# A nanobody against a single-stranded DNA-binding protein

A site made of a helix and neighboring strands poses two chemical problems at once. The helix presents side chains that must be covered or paired, while an exposed strand offers backbone groups that accept a partner only in the proper geometry. Here the target was the single-stranded DNA-binding protein from Acidimicrobiaceae, and the binder was a nanobody. All structures and outcomes described here were computed, and none was measured.

Target sequence: MRSNTTTTMTAAMAASRQSRGESVNQVTLIGRLISSPDLRETPSGKHVTTVRIAVQAGYHSGFFDVVLWGQAAEFATRYLTKGRLVYVAGRLNSRQWHATDASTRRTVEIVANRLQALSRKSAPAAPAA

Starting nanobody: QVQLQESGGGLVQAGGSLRLSCAASGNTISTWTVGWYRQAPGKEREFVAGIAVNFIAYADSVKGRFTISRDNAKNTVYLQMNSLKPEDTAVYYCAAYKSGSKREYWGQGTQVTVSS

A model of the two together, with the target as the first chain:
């Protein structure tokens, strides 16, 4: 049985088809990695990783799967670990896949085009008094 | 093929600053991932900071003190090190990685010594 990460190339193609005409599909999150990334290679030789990010919203956390391709996947796997606070920008990708029981399942994931580890508590834009 | 040369190391008092340079020759690294690493005597090499086209990361031990940047016109990556501590004493290495390649390119290292 394949998980939600096996056909990211197919999901990217489907998202490209759905972006014809006027659409906006943008996501920006700040949250913490709840797992360290593991690099995978697709059968076509492309690098990919999926990370889950916890995002605080008031009194509860939301959890979001973020897919990284190519250099982004390599960078995240090389340099990011569980617990790191990250800024993520990307788009939503809706994907279908078939479970081993032949049922059709749907997954929504974020495909990141920007990821930045947030390592500073005080931003440099606020000069000391 | 690319050759990397670090420079800018030296002796500095605690609280001081240094800027390290990682200059590349033989190929353009403007779209590559470049990382700074350091190794103190008796310790394992550790990650310091990394930069790619849309990605930057820092080790927790240097956050807020070090800044990585890139000047593509000079084919050079910098590490600005502020508020230096004796614990930052190490040989600093840069490494460059082309996306999709398993090849790693490393510089020879530059010594940074922070005196108390």
């Amino acid at each position: 049985m394949r998980s939600n990460t096996t056909t990211t190339m197919t999901a990217a193609m489907a998202a490209s088809r759905q972006s014809r005409g006027e659409s906006v599909n943008q996501v920006t999150l700040i949250g913490r990695l709840i797992s360290s990334p593991d690099l995978r290679e697709t059968p076509s030789g492309k690098h990919v990783t999926t990370v889950r990010i916890a995002v605080q919203a008031g009194y509860h956390s939301g959890f979001f799967d973020v897919v990284l391709w190519g250099q982004a996947a390599e960078f995240a796997t090389r340099y990011l670990t569980k617990g790191r606070l990250v800024y993520v920008a990307g788009r939503l990708n809706s994907r279908q896949w078939h479970a081993t029981d032949a049922s059709t399942r749907r997954t929504v994931e974020i495909v990141a085009n920007r990821l930045q580890a947030l390592s500073r508590k005080s931003a440099p834009a606020a000069p000391a008094a | 093929q690319v050759q990397l040369q670090e420079s800018g190391g030296g002796l500095v008092q605690a609280g001081g600053s240094l800027r390290l340079s990682c200059a590349a020759s033989g190929n353009t690294i403007s779209t590559w991932t470049v990382g700074w690493y350091r190794q103190a005597p008796g310790k394992e090499r550790e990650f310091v900071a990394g930069i790619a086209v849309n990605f930057i990361a820092y080790a927790d031990s240097v956050k807020g003190r070090f800044t990585i940047s890139r000047d593509n016109a000079k084919n050079t990556v910098y590490l600005q090190m502020n508020s230096l501590k004796p614990e930052d004493t190490a040989v600093y290495y840069c490494a460059a990685y082309k996306s999709g390649s398993k090849r790693e390119y490393w510089g020879q290292g530059t010594q940074v010594t922070v005196s108390s």

Numbering runs sequentially along each chain, without an antibody scheme. The target's helix presented Q71, A72, E74, F75, R78 and Y79, and its strands supplied R84 and N113 through A117. The nanobody's CDR2 bridged helix and strands, while CDR1, CDR3 and framework residues Y37 and F47 met the helix. Each trial was compared with the template, the best design up to that point. Substitutions always refer to the nanobody.

Trial 1. V53->A and A57->G, both in CDR2, were predicted to weaken binding greatly. In the template, the backbone of V53 hydrogen-bonded to target Q71, and A57 rested against target F75. The variant had no reliable pose. Glycine may have cost both packing and loop rigidity, but the two substitutions could not be separated.

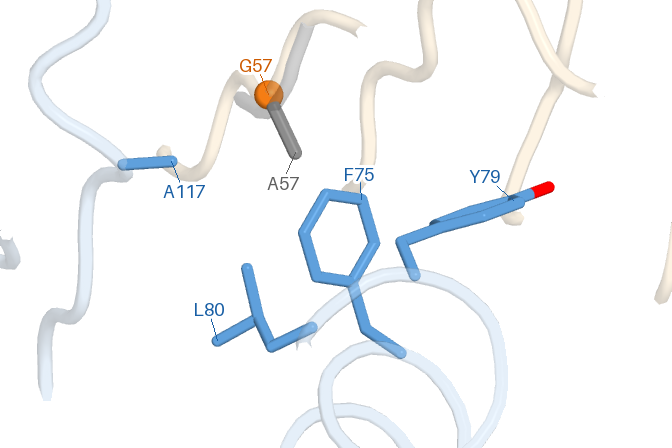
A57->G near target F75 and Y79, overlaid on the template's pose, with the old side chain gray, the new one orange and target residues blue. Here and below, any dashes link polar atoms that lie close in one sampled model; a bond that most other predictions lack is treated as absent in the text.

Trial 2. F55->Y in CDR2 left predicted binding about the same, and the template stayed. The new ring still covered target A72, F75, R114 and L115, though no longer N113. Neighboring N54 and I56 lost their hydrogen bonds to the target strand. The hydroxyl thus seemed tolerable but brought no advantage.

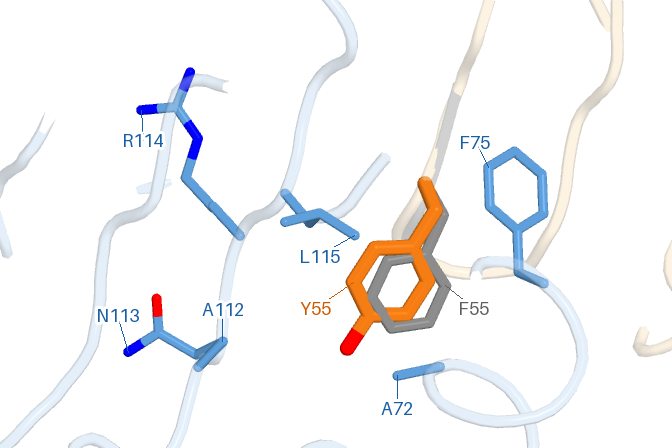
F55->Y among target A72, F75 and N113 to L115, with the old binder overlaid on the new pose.

Trial 3. With I56->Y and Y58->A in CDR2, the design scored far above the template and replaced it. Y56 kept isoleucine's backbone hydrogen bond to target A117, added one to L115 and laid its ring against Q116. Binder N54 exchanged its bond to N113 for backbone pairing with L115. A58 retained the backbone bond to target R84, which evidently needed no ring. Fuller strand pairing was a plausible source of the gain.

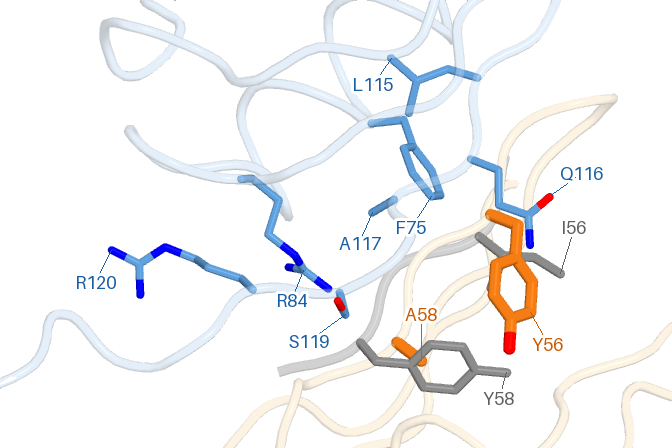
I56->Y and Y58->A beside target R84, L115, Q116 and A117.

Trial 4. A52->G with V53->K, again in CDR2, was predicted to strengthen binding, and both were carried forward. A52 had packed against target Q71 and F75, whereas glycine hardly reached them. K53 preserved the backbone bond to Q71, and binder F55 now touched that residue too. Removing the methyl may have let the loop settle against the helix, although lysine could also have contributed.

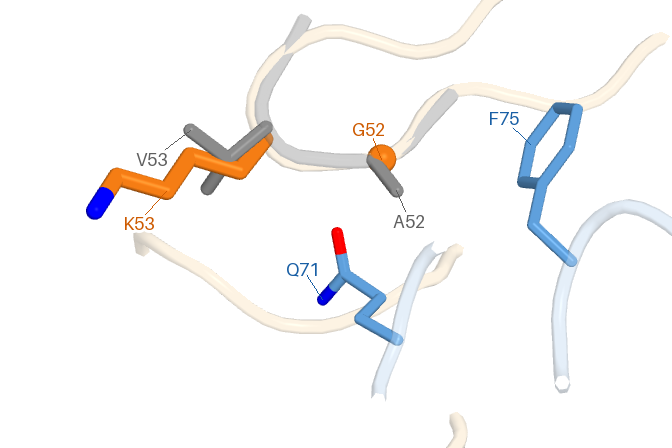
A52->G and V53->K next to target Q71 and F75.

Trial 5. The CDR2 pair I51->L and G52->S ranked far lower than the template. Position 51 remained marginal to target F75. S52 packed against Q71 and F75 and hydrogen-bonded to Q71, as binder T33 now also did. However, binder K53 and F55 lost their contacts with Q71, and Y37 its packing on target Y79. The new bonds apparently did not repay the rearrangement.

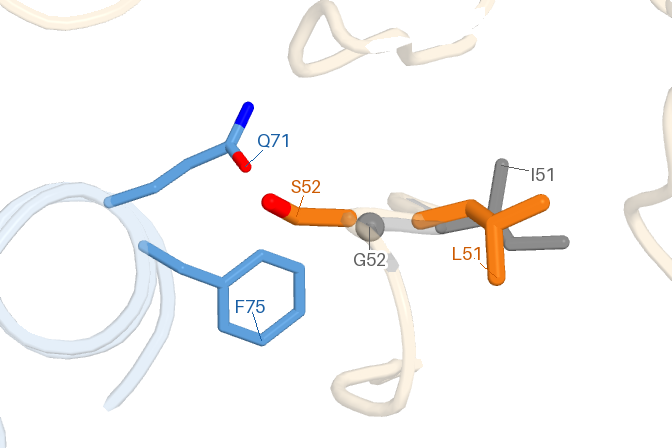
G52->S and I51->L with target Q71 and F75.

Trial 6. Predicted binding was much weaker with W32->Y in CDR1 and Y56->T in CDR2. W32 had only grazed target Q71, while Y56 had paired with the strand and covered Q116. No dependable pose emerged to show which substitution mattered.

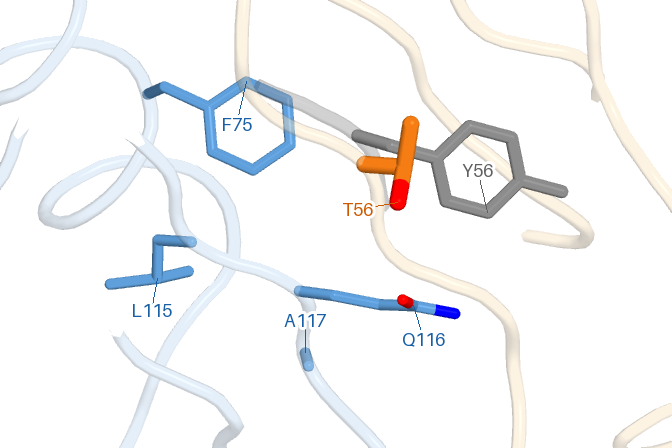
Y56->T beside target L115, Q116 and A117.

Trial 7. F55->W and A59->E, both in CDR2, scored far below the template. F55 had sat between the target's helix and strand, and A59 had scarcely met target R84. The variant could not be placed with confidence. The larger indole may have been too bulky, but an effect of the added charge could not be excluded.

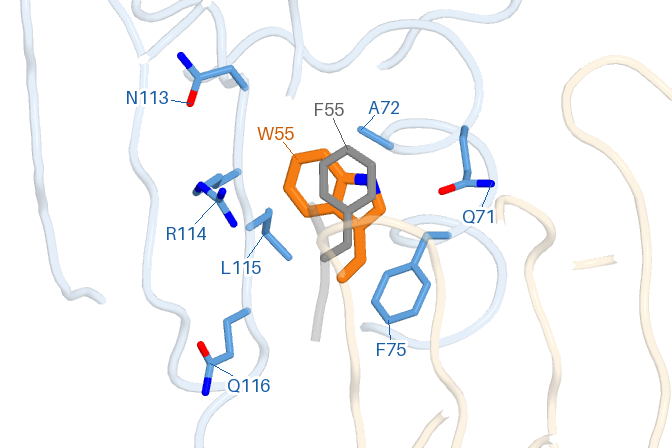
F55->W among target Q71, A72, F75 and N113 to Q116.

Trial 8. G35->S in CDR1 and G100->T in CDR3 together ranked much lower. G35 had lain at the fringe of target Y79, and the backbone of G100 had bonded to target E74. The resulting pose was uncertain. Glycine permits tight approaches and unusual backbone angles, and either position may have depended on that.

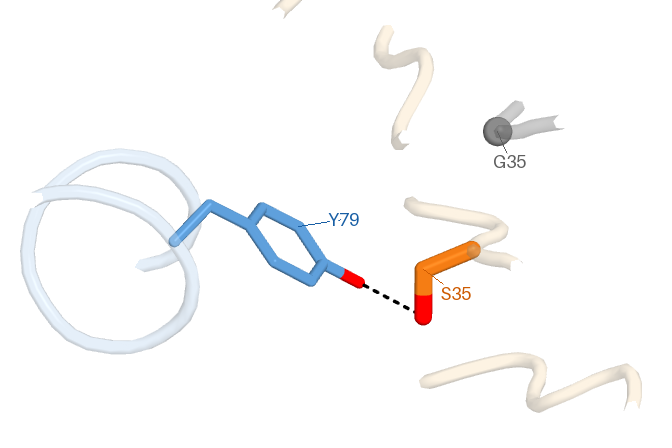
G35->S near target Y79.

Trial 9. Y56->T alone was predicted to weaken binding. Threonine kept the backbone bonds to target L115 and A117, and binder N54 regained its bond to N113, but the packing on Q116 vanished. The ring therefore seemed to add something beyond strand pairing. This decline was smaller than in trial 6, suggesting that W32->Y had done harm there.

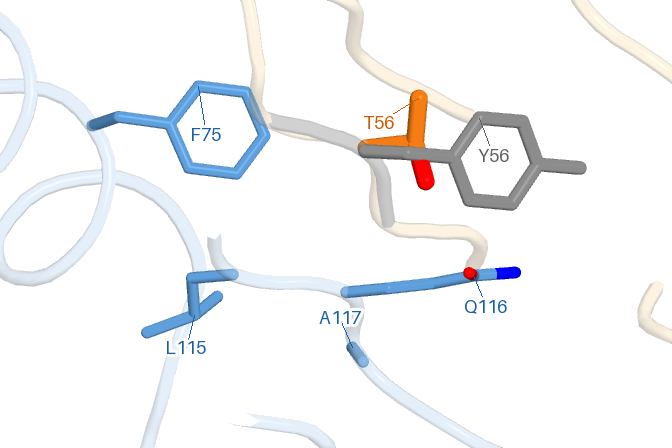
Y56->T with target F75 and L115 to A117.

Trial 10. F55->L gave stronger predicted binding and entered the template. Leucine kept the contacts with target Q71, A72, F75 and L115 while giving up N113 and R114, and binder T33 gained a hydrogen bond to Q71. A compact hydrophobic side chain apparently suited this space better than a ring, despite touching fewer residues.

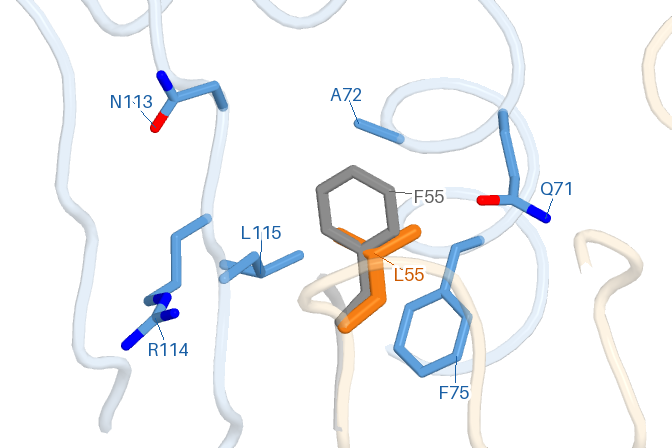
F55->L amid target Q71, A72, F75 and L115.

Trial 11. Combining G52->L with Y56->T put the design far below the template, with no trustworthy pose. Threonine removed the ring that had covered target Q116, but alone it had cost less in an earlier template. Leucine probably added crowding near target Q71 and F75, which glycine had left almost untouched.

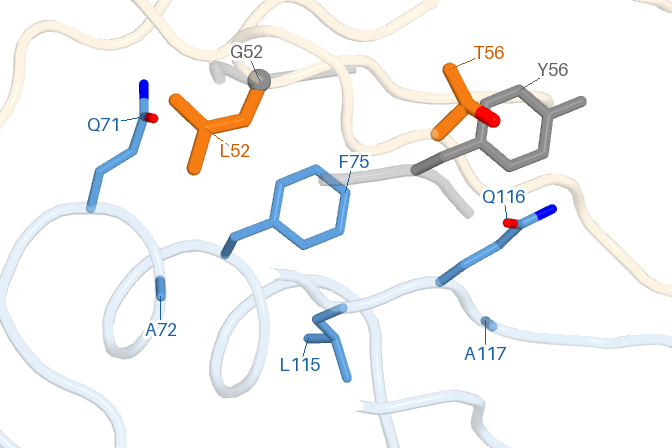
Y56->T and G52->L near target Q71, F75 and Q116, overlaid on the template's pose.

Trial 12. T31->S in CDR1 and Y56->F made no appreciable difference to predicted binding, and neither was kept. S31 maintained the backbone bond to target Q71. F56 reproduced both the strand pairing and the packing on Q116, so the tyrosine hydroxyl appeared dispensable.

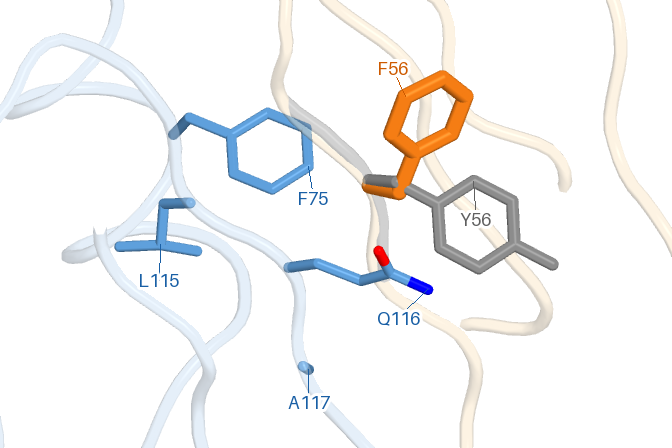
Y56->F alongside target L115, Q116 and A117.

Trial 13. I51->F in CDR2 with S99->R in CDR3 ranked lower. F51, like isoleucine, hardly met target F75. S99 had hydrogen-bonded to target E74 and the Q71 backbone, whereas arginine only packed against Q71 and formed no salt bridge with E74. Binder T33, K53 and D60 also lost contacts. The short hydroxyl side chain probably fitted better, though F51 may have shared responsibility.

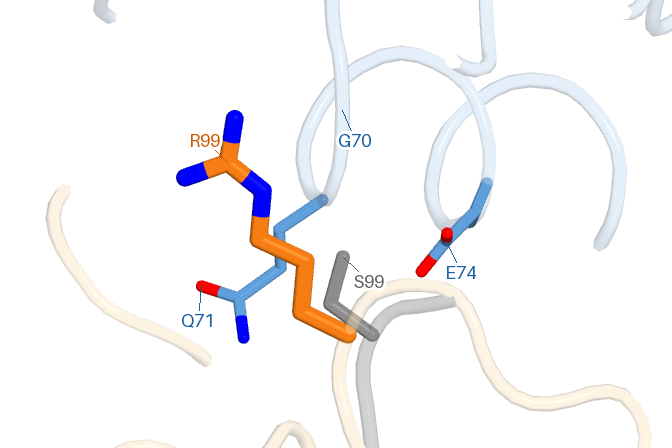
S99->R near target G70, Q71 and E74.

Trial 14. L55->F and, in CDR3, Y97->L were predicted to weaken binding sharply. F55 recovered its contacts with target N113 and R114, reversing trial 10. L97 largely lost tyrosine's contact with target R78, and binder Y37 no longer packed on target Y79. A new salt bridge from binder E104 to R78 did not compensate. Since aromatic rings pair well with arginine, losing Y97 plausibly deepened the decline.

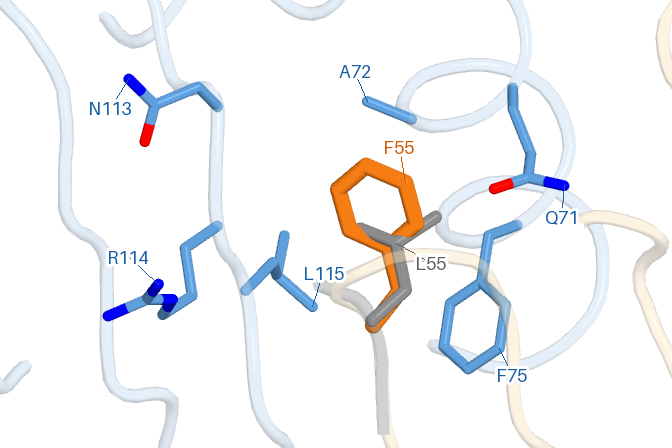
L55->F with target Q71, A72, F75 and N113 to L115.

Trial 15. G52->Y by itself scored far below the template. The ring packed against target Q71, A72 and F75, but the nanobody shifted. Its Y97 and S99 gained backbone bonds to Q71, while T31 and K53 lost theirs and Y37 lost its packing on target Y79. Bulk at position 52 seemed to be accommodated only by displacing the binder.

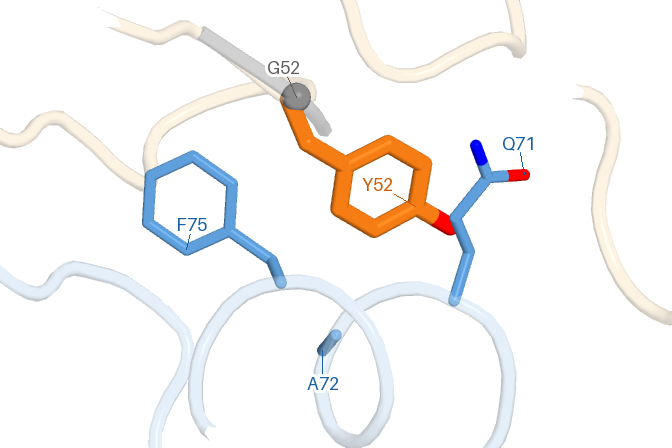
G52->Y against target Q71, A72 and F75, with the old binder overlaid on the new pose.

Trial 16. G35->H with G52->A gave much weaker predicted binding. Where the glycines had made little contact, H35 bonded to and packed on target Y79, and A52 met Q71 and F75. The pose moved, and although binder E104 formed a salt bridge with target R78, binder T33 and Y37 lost their hold on Y79. Histidine probably displaced the existing partners of Y79, but its effect was not isolated.

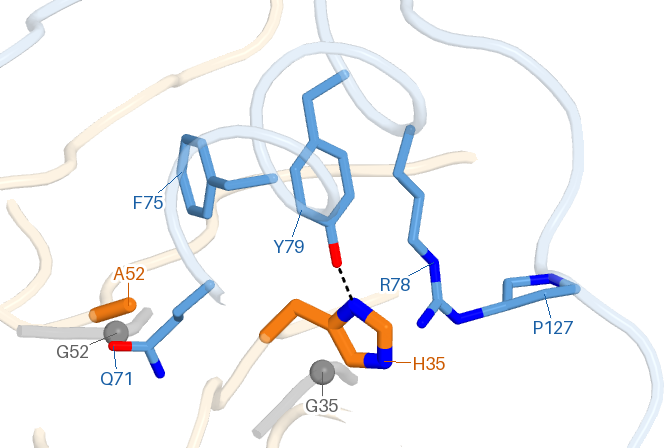
G52->A and G35->H near target Q71, F75 and Y79.

The best design came from trial 10 and carried A52->G, V53->K, F55->L, I56->Y and Y58->A. It ranked far higher than the starting nanobody, and its interface was predicted with confidence.

Final nanobody: QVQLQESGGGLVQAGGSLRLSCAASGNTISTWTVGWYRQAPGKEREFVAGIGKNLYAAADSVKGRFTISRDNAKNTVYLQMNSLKPEDTAVYYCAAYKSGSKREYWGQGTQVTVSS

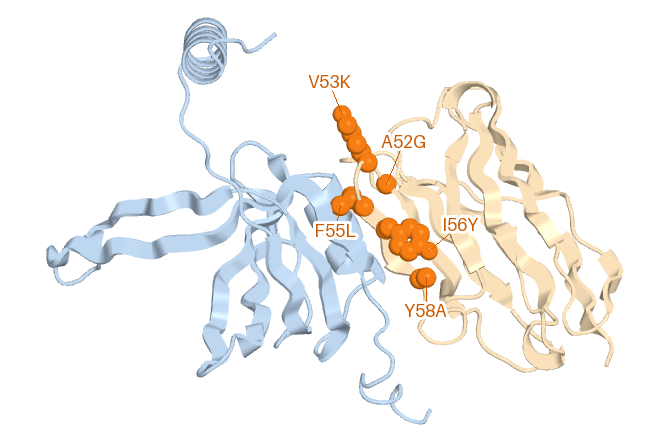
The final complex, with the target pale blue, the nanobody pale orange and side chains that differ from the start as orange spheres.

Along the target's strand, the predictions favored backbone pairing of binder positions 54 and 56 with L115 and A117, with an aromatic ring at 56 to cover Q116. Between strand and helix, they favored leucine over a ring at binder position 55. The backbone of position 58 and the carboxylate of D60 engaged target R84.

On the helix, the favored design surrounded target Q71 with hydrogen bonds from binder positions 31, 33, 53 and 99. Binder S99 and G100 held E74, A57 met F75, Y97 lay against R78, and T33, Y37 and F47 enclosed Y79. Support for these side chains was less direct, since none was changed alone.

The predictions argued most consistently against enlarging binder G52, and both variants that replaced G35 also ranked far lower, though each carried another substitution. New contacts at these positions came at the expense of existing ones, so the modelled interface favored leaving room beside the helix.